Biochemist: What are the target and the starting design?

Structural biologist: The target is a putative CheA signal transduction histidine kinase from Ligilactobacillus equi, possibly just one domain of it. The binder is a nanobody, numbered sequentially rather than by an antibody scheme. All structures and binding changes here are computed, not measured.

Biochemist: Then these are our sequences.

Target: MLVNEFLQASQGLDGKRQVVWKNEKEQYQALTRLQSQSQGYQLITSEDGGITLNDLRIKLQALSKDEHLFLPDERPLLGYQIFHPTIICLN

Starting nanobody: QVQLQESGGGLVQPGGSLRLSCAASGSISHLFEEGWYRQAPGKQRELVAAIFVGIPPYYADSVKGRFTISRDNAKNTVYLQMNSLKPEDTAVYYCTALDPRTLTYYWGQGTQVTVSS

This is the structural model for those sequences.
Amino acid sequence: MLVNEFLQASQGLDGKRQVVWKNEKEQYQALTRLQSQSQGYQLITSEDGGITLNDLRIKLQALSKDEHLFLPDERPLLGYQIFHPTIICLN
Amino acid sequence: QVQLQESGGGLVQPGGSLRLSCAASGSISHLFEEGWYRQAPGKQRELVAAIFVGIPPYYADSVKGRFTISRDNAKNTVYLQMNSLKPEDTAVYYCTALDPRTLTYYWGQGTQVTVSS
């Protein structure tokens, strides 16, 4: 998924949502920052808490809109799932 | 099946404190989230606080710094510590739990919190 595609697809969602992903062990983890790589930007986890959807949007708006987004395991971002009012789960 | 039993509601003066408890039983090993909603008369139900497996807790802006959600895993109990209570905190408080595999929300019966001088 391109940066611009994610910004458009997530438009209208509450920006206070915490951004998470589900790892290979079926555990949810908070996403904390972006890291450059050869084909775009990778979403990264850490132990120091997470970011909101608004925080992510601000970071992405400063980037090239035609770059790809990747999950922490280097898979391409394909979309998101909503199952809780305060969470957006990237997949 | 999950059963949720709330306790700890009551009448308290402004500036006072209460601790709500929510004991969970049944098939609880798959729960991702436990939380507290509240509903005042004539208002929509709102999410007050939520505790998650593996991510930071959530607090509504109206309660940040005054309320703390916590979990005792040995007792399968979630607590809501409510400090510096205000009349606008008056509501029925509901414990909730989410199994994200089935998208099933479980609800307790509710406990009344009244903040009045």
């Amino acid at each position: 998924m391109l940066v611009n595609e994610f910004l458009q697809a997530s438009q209208g969602l509450d920006g206070k949502r915490q951004v998470v992903w589900k790892n290979e062990k079926e555990q949810y983890q908070a996403l904390t920052r972006l890291q450059s790589q050869s084909q775009g930007y990778q979403l990264i986890t850490s132990e120091d808490g997470g970011i909101t959807l608004n925080d992510l949007r601000i970071k992405l708006q400063a980037l090239s809109k035609d770059e790809h987004l990747f999950l922490p395991d280097e898979r391409p971002l394909l979309g998101y799932q909503i199952f809780h009012p305060t969470i957006i789960c990237l997949n | 099946q999950v059963q949720l039993q709330e306790s700890g509601g009551g009448l308290v003066q402004p500036g006072g404190s209460l601790r709500l408890s929510c004991a969970a039983s049944g098939s609880i090993s798959h729960l991702f989230e436990e939380g507290w909603y509240r509903q005042a008369p004539g208002k929509q139900r709102e999410l007050v606080a939520a505790i998650f497996v593996g991510i930071p807790p959530y607090y509504a802006d109206s309660v940040k710094g005054r309320f703390t959600i916590s979990r005792d895993n040995a007792k399968n109990t979630v607590y809501l510590q409510m400090n510096s209570l205000k009349p606008e905190d008056t509501a029925v408080y509901y414990c909730t739990a989410l199994d994200p595999r089935t998208l099933t929300y479980y609800w307790g019966q509710g406990t009344q919190v009244t903040v009045s001088s």

How do they sit together?

Structural biologist: In CDR1, the nanobody's F32 lies against target Y28 and F83, and E33 hydrogen-bonds to target H84. In CDR2, F52, I55, P56 and Y58 cover a patch including target Q18, V20, A30, T86 and I87. CDR3 meets target F83 and H84, and framework D61 forms a salt bridge with target K16. Each step mutates the template, our best design so far.

Biochemist: What does P to L at position 100 do?

Structural biologist: Predicted affinity decreases. This CDR3 proline only grazes target Y28, and the leucine variant has no reliable pose. The loop may not suit a bulkier residue here.

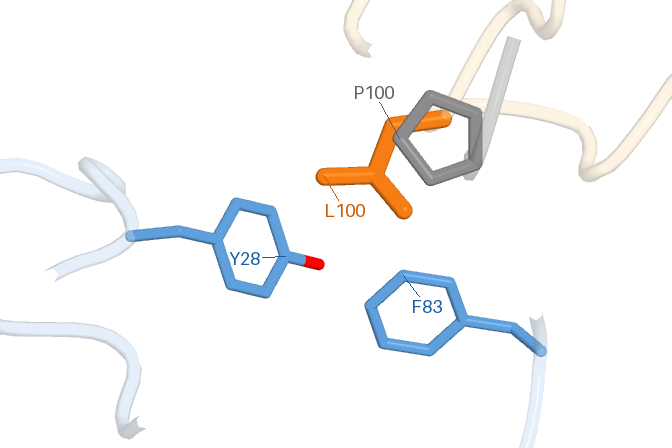
P to L at position 100 near target Y28 and F83, overlaid on the template's pose, with the old side chain gray, the new orange and target residues blue. Here and below, any dashes link polar atoms that lie close in one sampled model; the description keeps to bonds found in a majority of the models.

Biochemist: And F to Y at position 32?

Structural biologist: It is predicted to bind more weakly. The original ring sits against target Y28 and F83, while the variant cannot be placed with confidence. Perhaps a hydroxyl is unwelcome in that aromatic cluster.

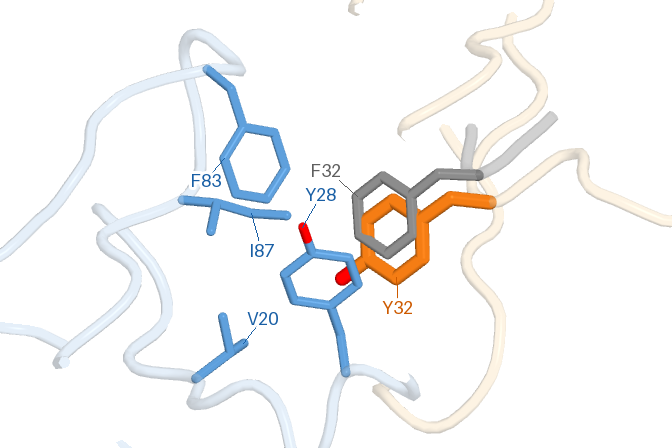
F to Y at position 32, with target V20, Y28, F83 and I87.

Biochemist: What about F to L at position 52 with L to F at position 98?

Structural biologist: Predicted affinity is lower. F52 contacts target H84 and I87, and L98 in CDR3 contacts target F83. Both stay hydrophobic, yet the pose becomes uncertain, so shape may matter. Either mutation could be responsible.

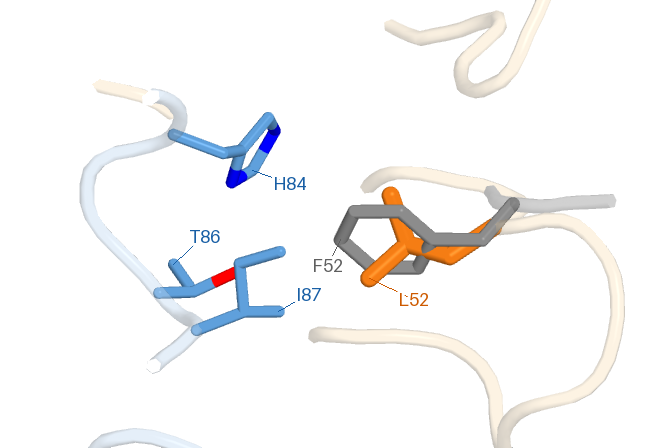
F to L at position 52, with target H84, T86 and I87.

Biochemist: Suppose we take only L to V at position 98.

Structural biologist: That is predicted to bind more weakly, with no dependable pose. Valine is shorter and may fail to reach target F83.

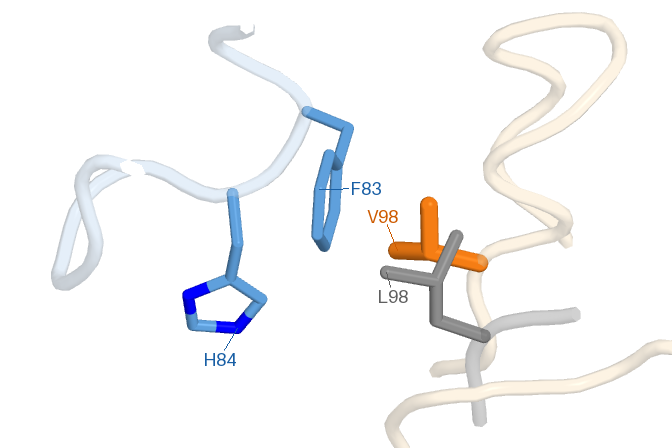
L to V at position 98, with target F83 and H84.

Biochemist: How about Y to T at position 58?

Structural biologist: Predicted affinity decreases. The tyrosine rests on target T86, a surface that little threonine probably cannot cover, though the new pose is too uncertain to tell.

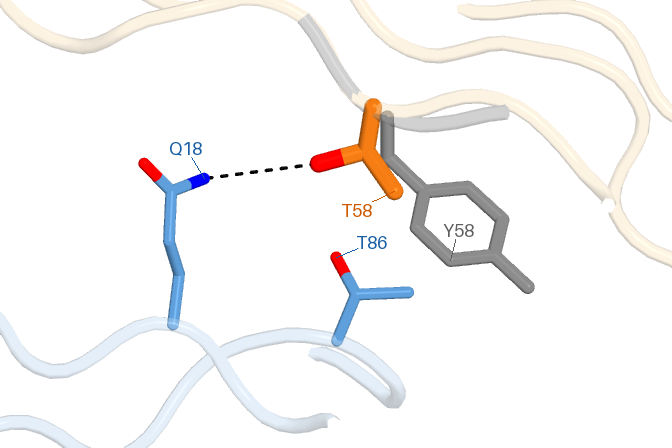
Y to T at position 58, with target Q18 and T86.

Biochemist: Next is I to E at position 55 with P to R at position 100.

Structural biologist: The pair is predicted to bind more weakly and has no settled pose. I55 lies over target V20, Q29 and A30, a largely nonpolar spot where a charge could be costly, but the arginine near target Y28 may contribute too.

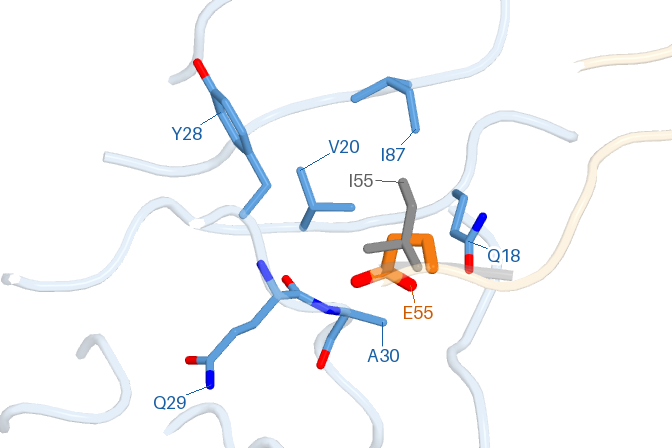
I to E at position 55, overlaid on the template's pose, with target V20, Q29 and A30.

Biochemist: And F to H at position 52 with Y to L at position 105?

Structural biologist: Predicted affinity is lower, and the placement is unreliable. Both original rings, from CDR2 and CDR3, touch target H84. A smaller polar ring and an aliphatic chain may enclose it less well.

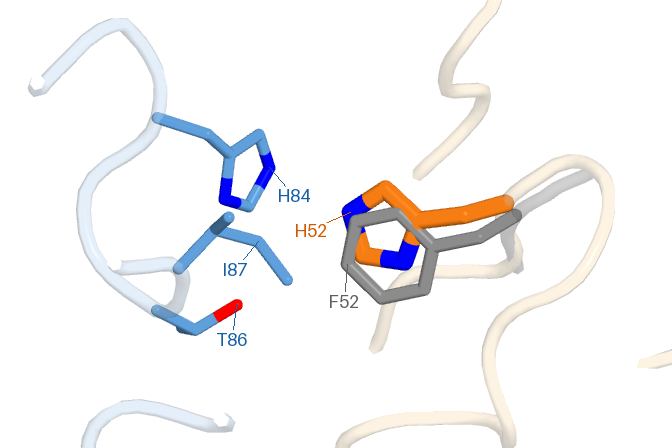
F to H at position 52, overlaid on the template's pose, with target H84, T86 and I87.

Biochemist: What of E to D at position 33, I to L at position 55 and L to Q at position 98?

Structural biologist: Together they are predicted to bind more weakly. The shorter aspartate might miss the hydrogen bond to target H84, but contacts with target V20 and F83 are also at stake. Without a trustworthy pose, I cannot separate them.

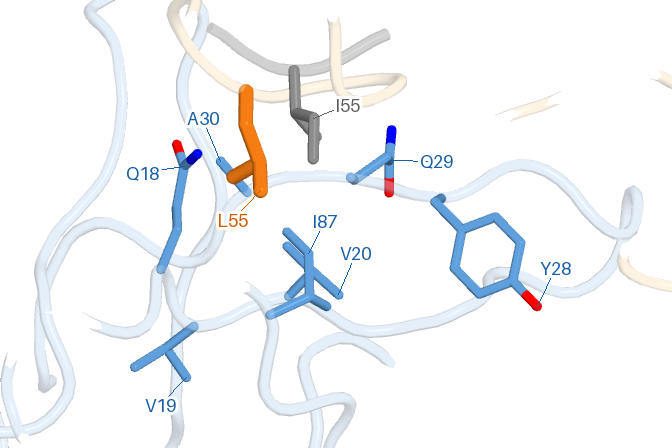
I to L at position 55, overlaid on the template's pose, with target V20, Q29 and A30.

Biochemist: And I to Q at position 55 alone?

Structural biologist: Predicted affinity decreases, and no clear pose emerges. Even a neutral polar group seems ill suited to target V20 and A30.

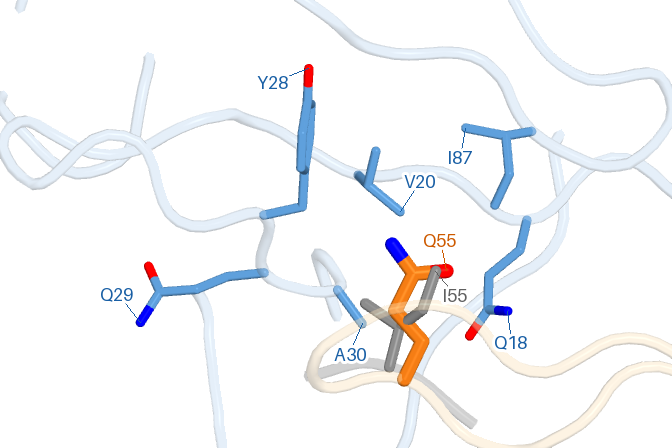
I to Q at position 55, overlaid on the template's pose, with target V20, Q29 and A30.

Biochemist: Now I to L at position 55 with P to R at position 56.

Structural biologist: This is predicted to bind more tightly and becomes the template. L55 keeps target V20 and A30 but leaves Q29. R56 retains the proline's backbone hydrogen bond to target Q18, and trades contact with target G49 for a hydrogen bond to the G50 backbone. That bond may help, although neither mutation is tested alone.

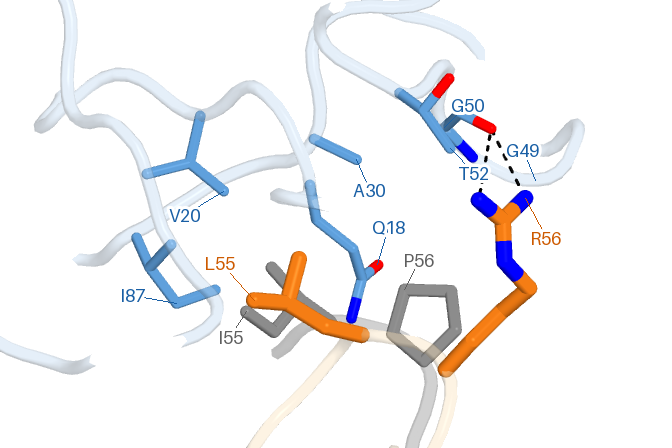
I to L at position 55 and P to R at position 56, with target Q18, V20, A30 and G50.

Biochemist: What happens with L to N at position 103?

Structural biologist: Predicted affinity increases, so we keep it. This CDR3 residue still touches target F83, and its amide now hydrogen-bonds to target Y28, a likely source of the gain. Elsewhere, L55 reaches target Q18 and the P100 backbone bonds to target K22, while Y105 loses a hydrogen bond to the target's F83 backbone.

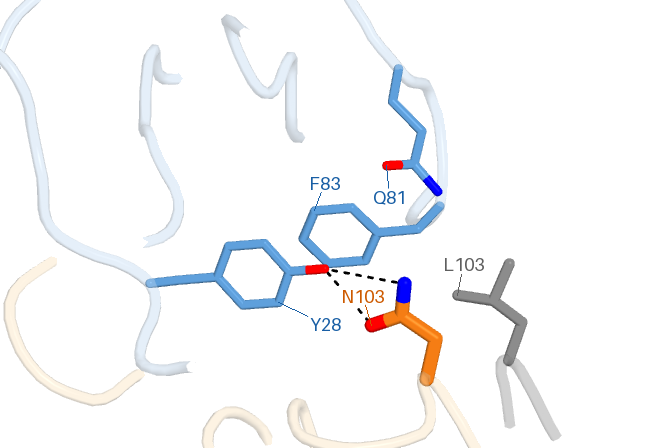
L to N at position 103, with target Y28, Q81 and F83.

Biochemist: On that template, what about F to Y at position 32 with Y to L at position 105?

Structural biologist: Predicted affinity is far lower, with no credible pose. Y32 was already unfavorable alone, and removing the ring beside target H84 may compound that.

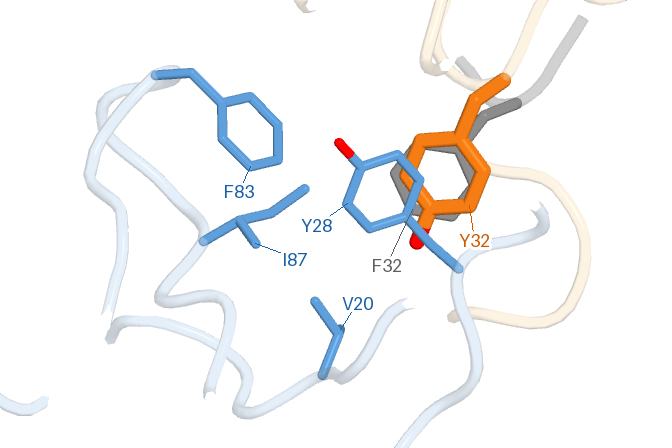
F to Y at position 32, with target Y28, F83 and I87.

Biochemist: Or F to M at position 32 with Y to W at position 105?

Structural biologist: It is predicted to bind much more weakly, and the pose is doubtful. Methionine offers target Y28 and F83 no ring, and tryptophan may crowd target H84. Either could account for it.

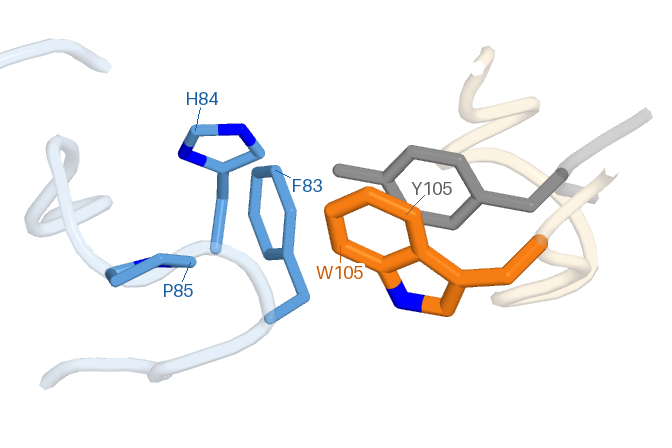
Y to W at position 105, with target F83, H84 and P85.

Biochemist: Then L to I at position 55 with Y to T at position 58?

Structural biologist: Predicted affinity decreases sharply, leaving no firm placement. The ring on target T86 is gone again, which was harmful alone, so this says little about isoleucine versus leucine at target V20 and A30.

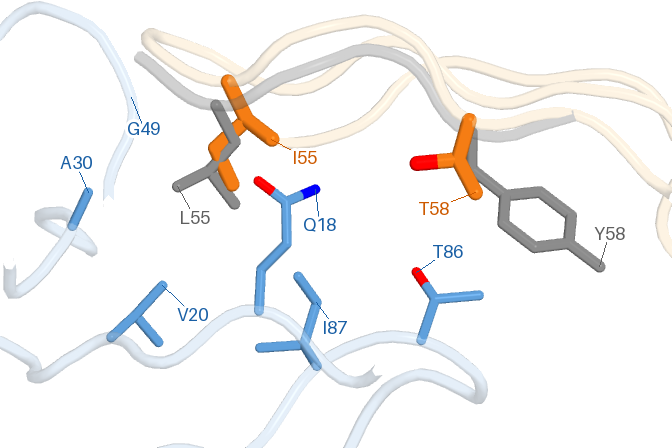
L to I at position 55 and Y to T at position 58, overlaid on the template's pose, with target V20, A30 and T86.

Biochemist: How does Y to F at position 105 fare?

Structural biologist: Predicted affinity is higher, and it joins the template. The ring stays against target H84, and framework L47 gains contact with target P85. The hydroxyl seems dispensable, and dropping it may let the surfaces settle closer.

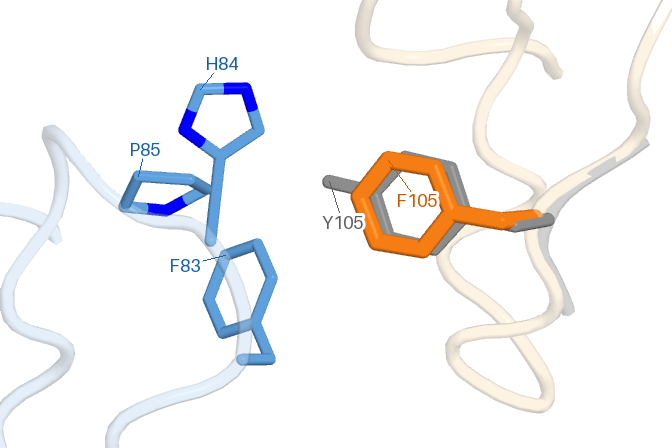
Y to F at position 105, with target F83, H84 and P85.

Biochemist: And T to V at position 104?

Structural biologist: Predicted affinity is essentially unchanged, so the template stands. Neither residue at this CDR3 position makes lasting contact with the target.

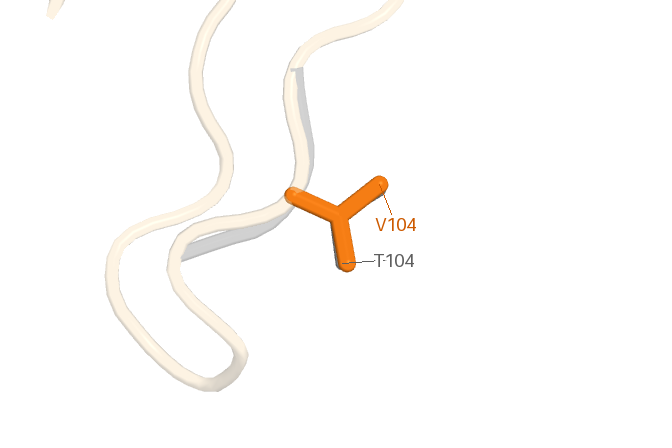
T to V at position 104, with no target residue near enough to draw.

Biochemist: What about F to W at position 32 with L to Q at position 98?

Structural biologist: The variant is predicted to bind far more weakly. Locally it looks attractive: W32 keeps target Y28 and F83 and adds I87, Q98 trades packing for a hydrogen bond to the target's F83 backbone, and L55 regains target Q29. But nanobody L47, P100 and N103 lose their links to target P85, K22 and Y28, respectively, which may outweigh those gains.

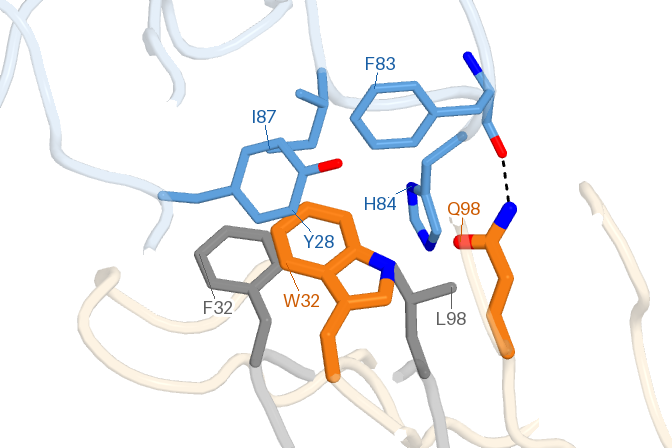
F to W at position 32 and L to Q at position 98, with target Y28, F83 and I87.

Biochemist: And those two mutations plus P to S at position 100?

Structural biologist: Predicted affinity increases over the template, and all three are kept. W32 and Q98 make the contacts just described. S100 preserves the proline's backbone bond to target K22 and contact with Y28, and adds a hydrogen bond to the target's E26 backbone. R101 now leans on E26 too. Serine is the only difference from the previous step, so it rescues this combination, perhaps by freeing CDR3 to adjust. Its effect alone is unknown.

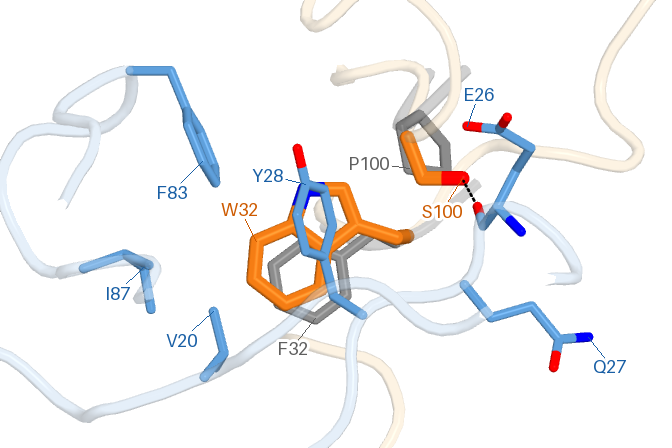
P to S at position 100 and F to W at position 32, with target E26, Y28, F83 and I87.

Biochemist: What about E to A at position 33, E to M at position 34 and T to V at position 104?

Structural biologist: Predicted affinity stays about the same, and the template is retained. Alanine gives up the hydrogen bond to target H84 and only brushes it, while positions 34 and 104 stay off the interface. W32 also loses target F83, and L47 loses target P85. The contacts do not explain why this costs so little.

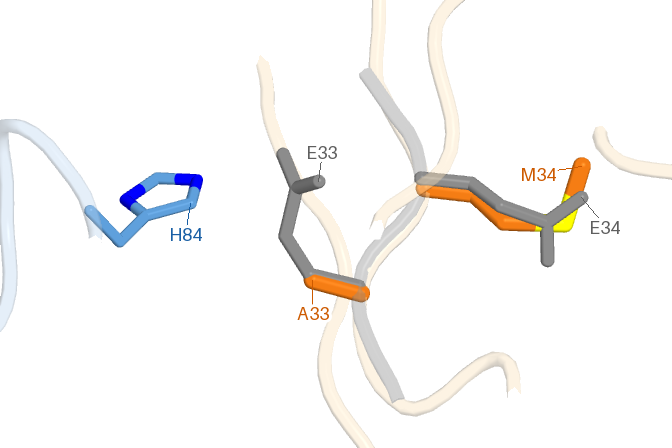
E to A at position 33 and E to M at position 34, with target H84.

Biochemist: Which design is best overall?

Structural biologist: The one carrying W32, L55, R56, Q98, S100, N103 and F105. It is predicted to bind far more tightly than the start, with a confidently modelled interface.

Final nanobody: QVQLQESGGGLVQPGGSLRLSCAASGSISHLWEEGWYRQAPGKQRELVAAIFVGLRPYYADSVKGRFTISRDNAKNTVYLQMNSLKPEDTAVYYCTAQDSRTNTFYWGQGTQVTVSS

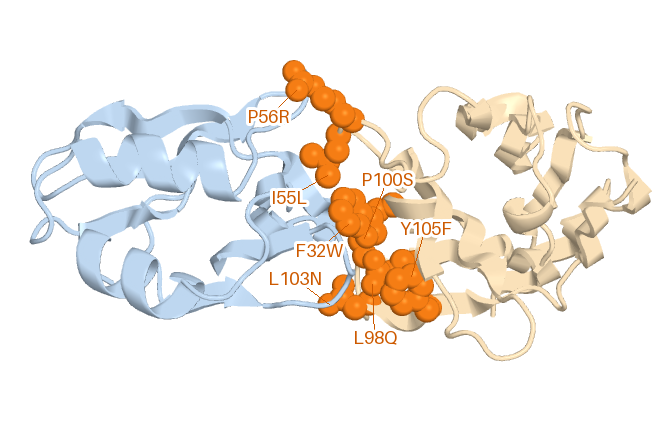
The final complex, with the target pale blue, the nanobody pale orange and side chains that differ from the start as orange spheres.

Biochemist: So what does this target want from a binder?

Structural biologist: The predictions favor aromatic rings around target Y28 and the stretch from F83 to I87, supplied by nanobody W32, F52, Y58 and F105. They favor an aliphatic residue at position 55 over target V20 and A30, beside R56, whose backbone bonds to target Q18. In CDR3 they favor polar side chains with hydrogen-bond partners: N103 for target Y28, and Q98 and S100 for the target backbone, with W32 and Q98 succeeding only alongside S100. Positions 33, 34 and 104 look more forgiving.

They disfavor tyrosine at position 32, polar residues at 55, threonine at 58, valine at 98 and leucine at 100. Above all, they favor combinations that add contacts while preserving those elsewhere in the interface.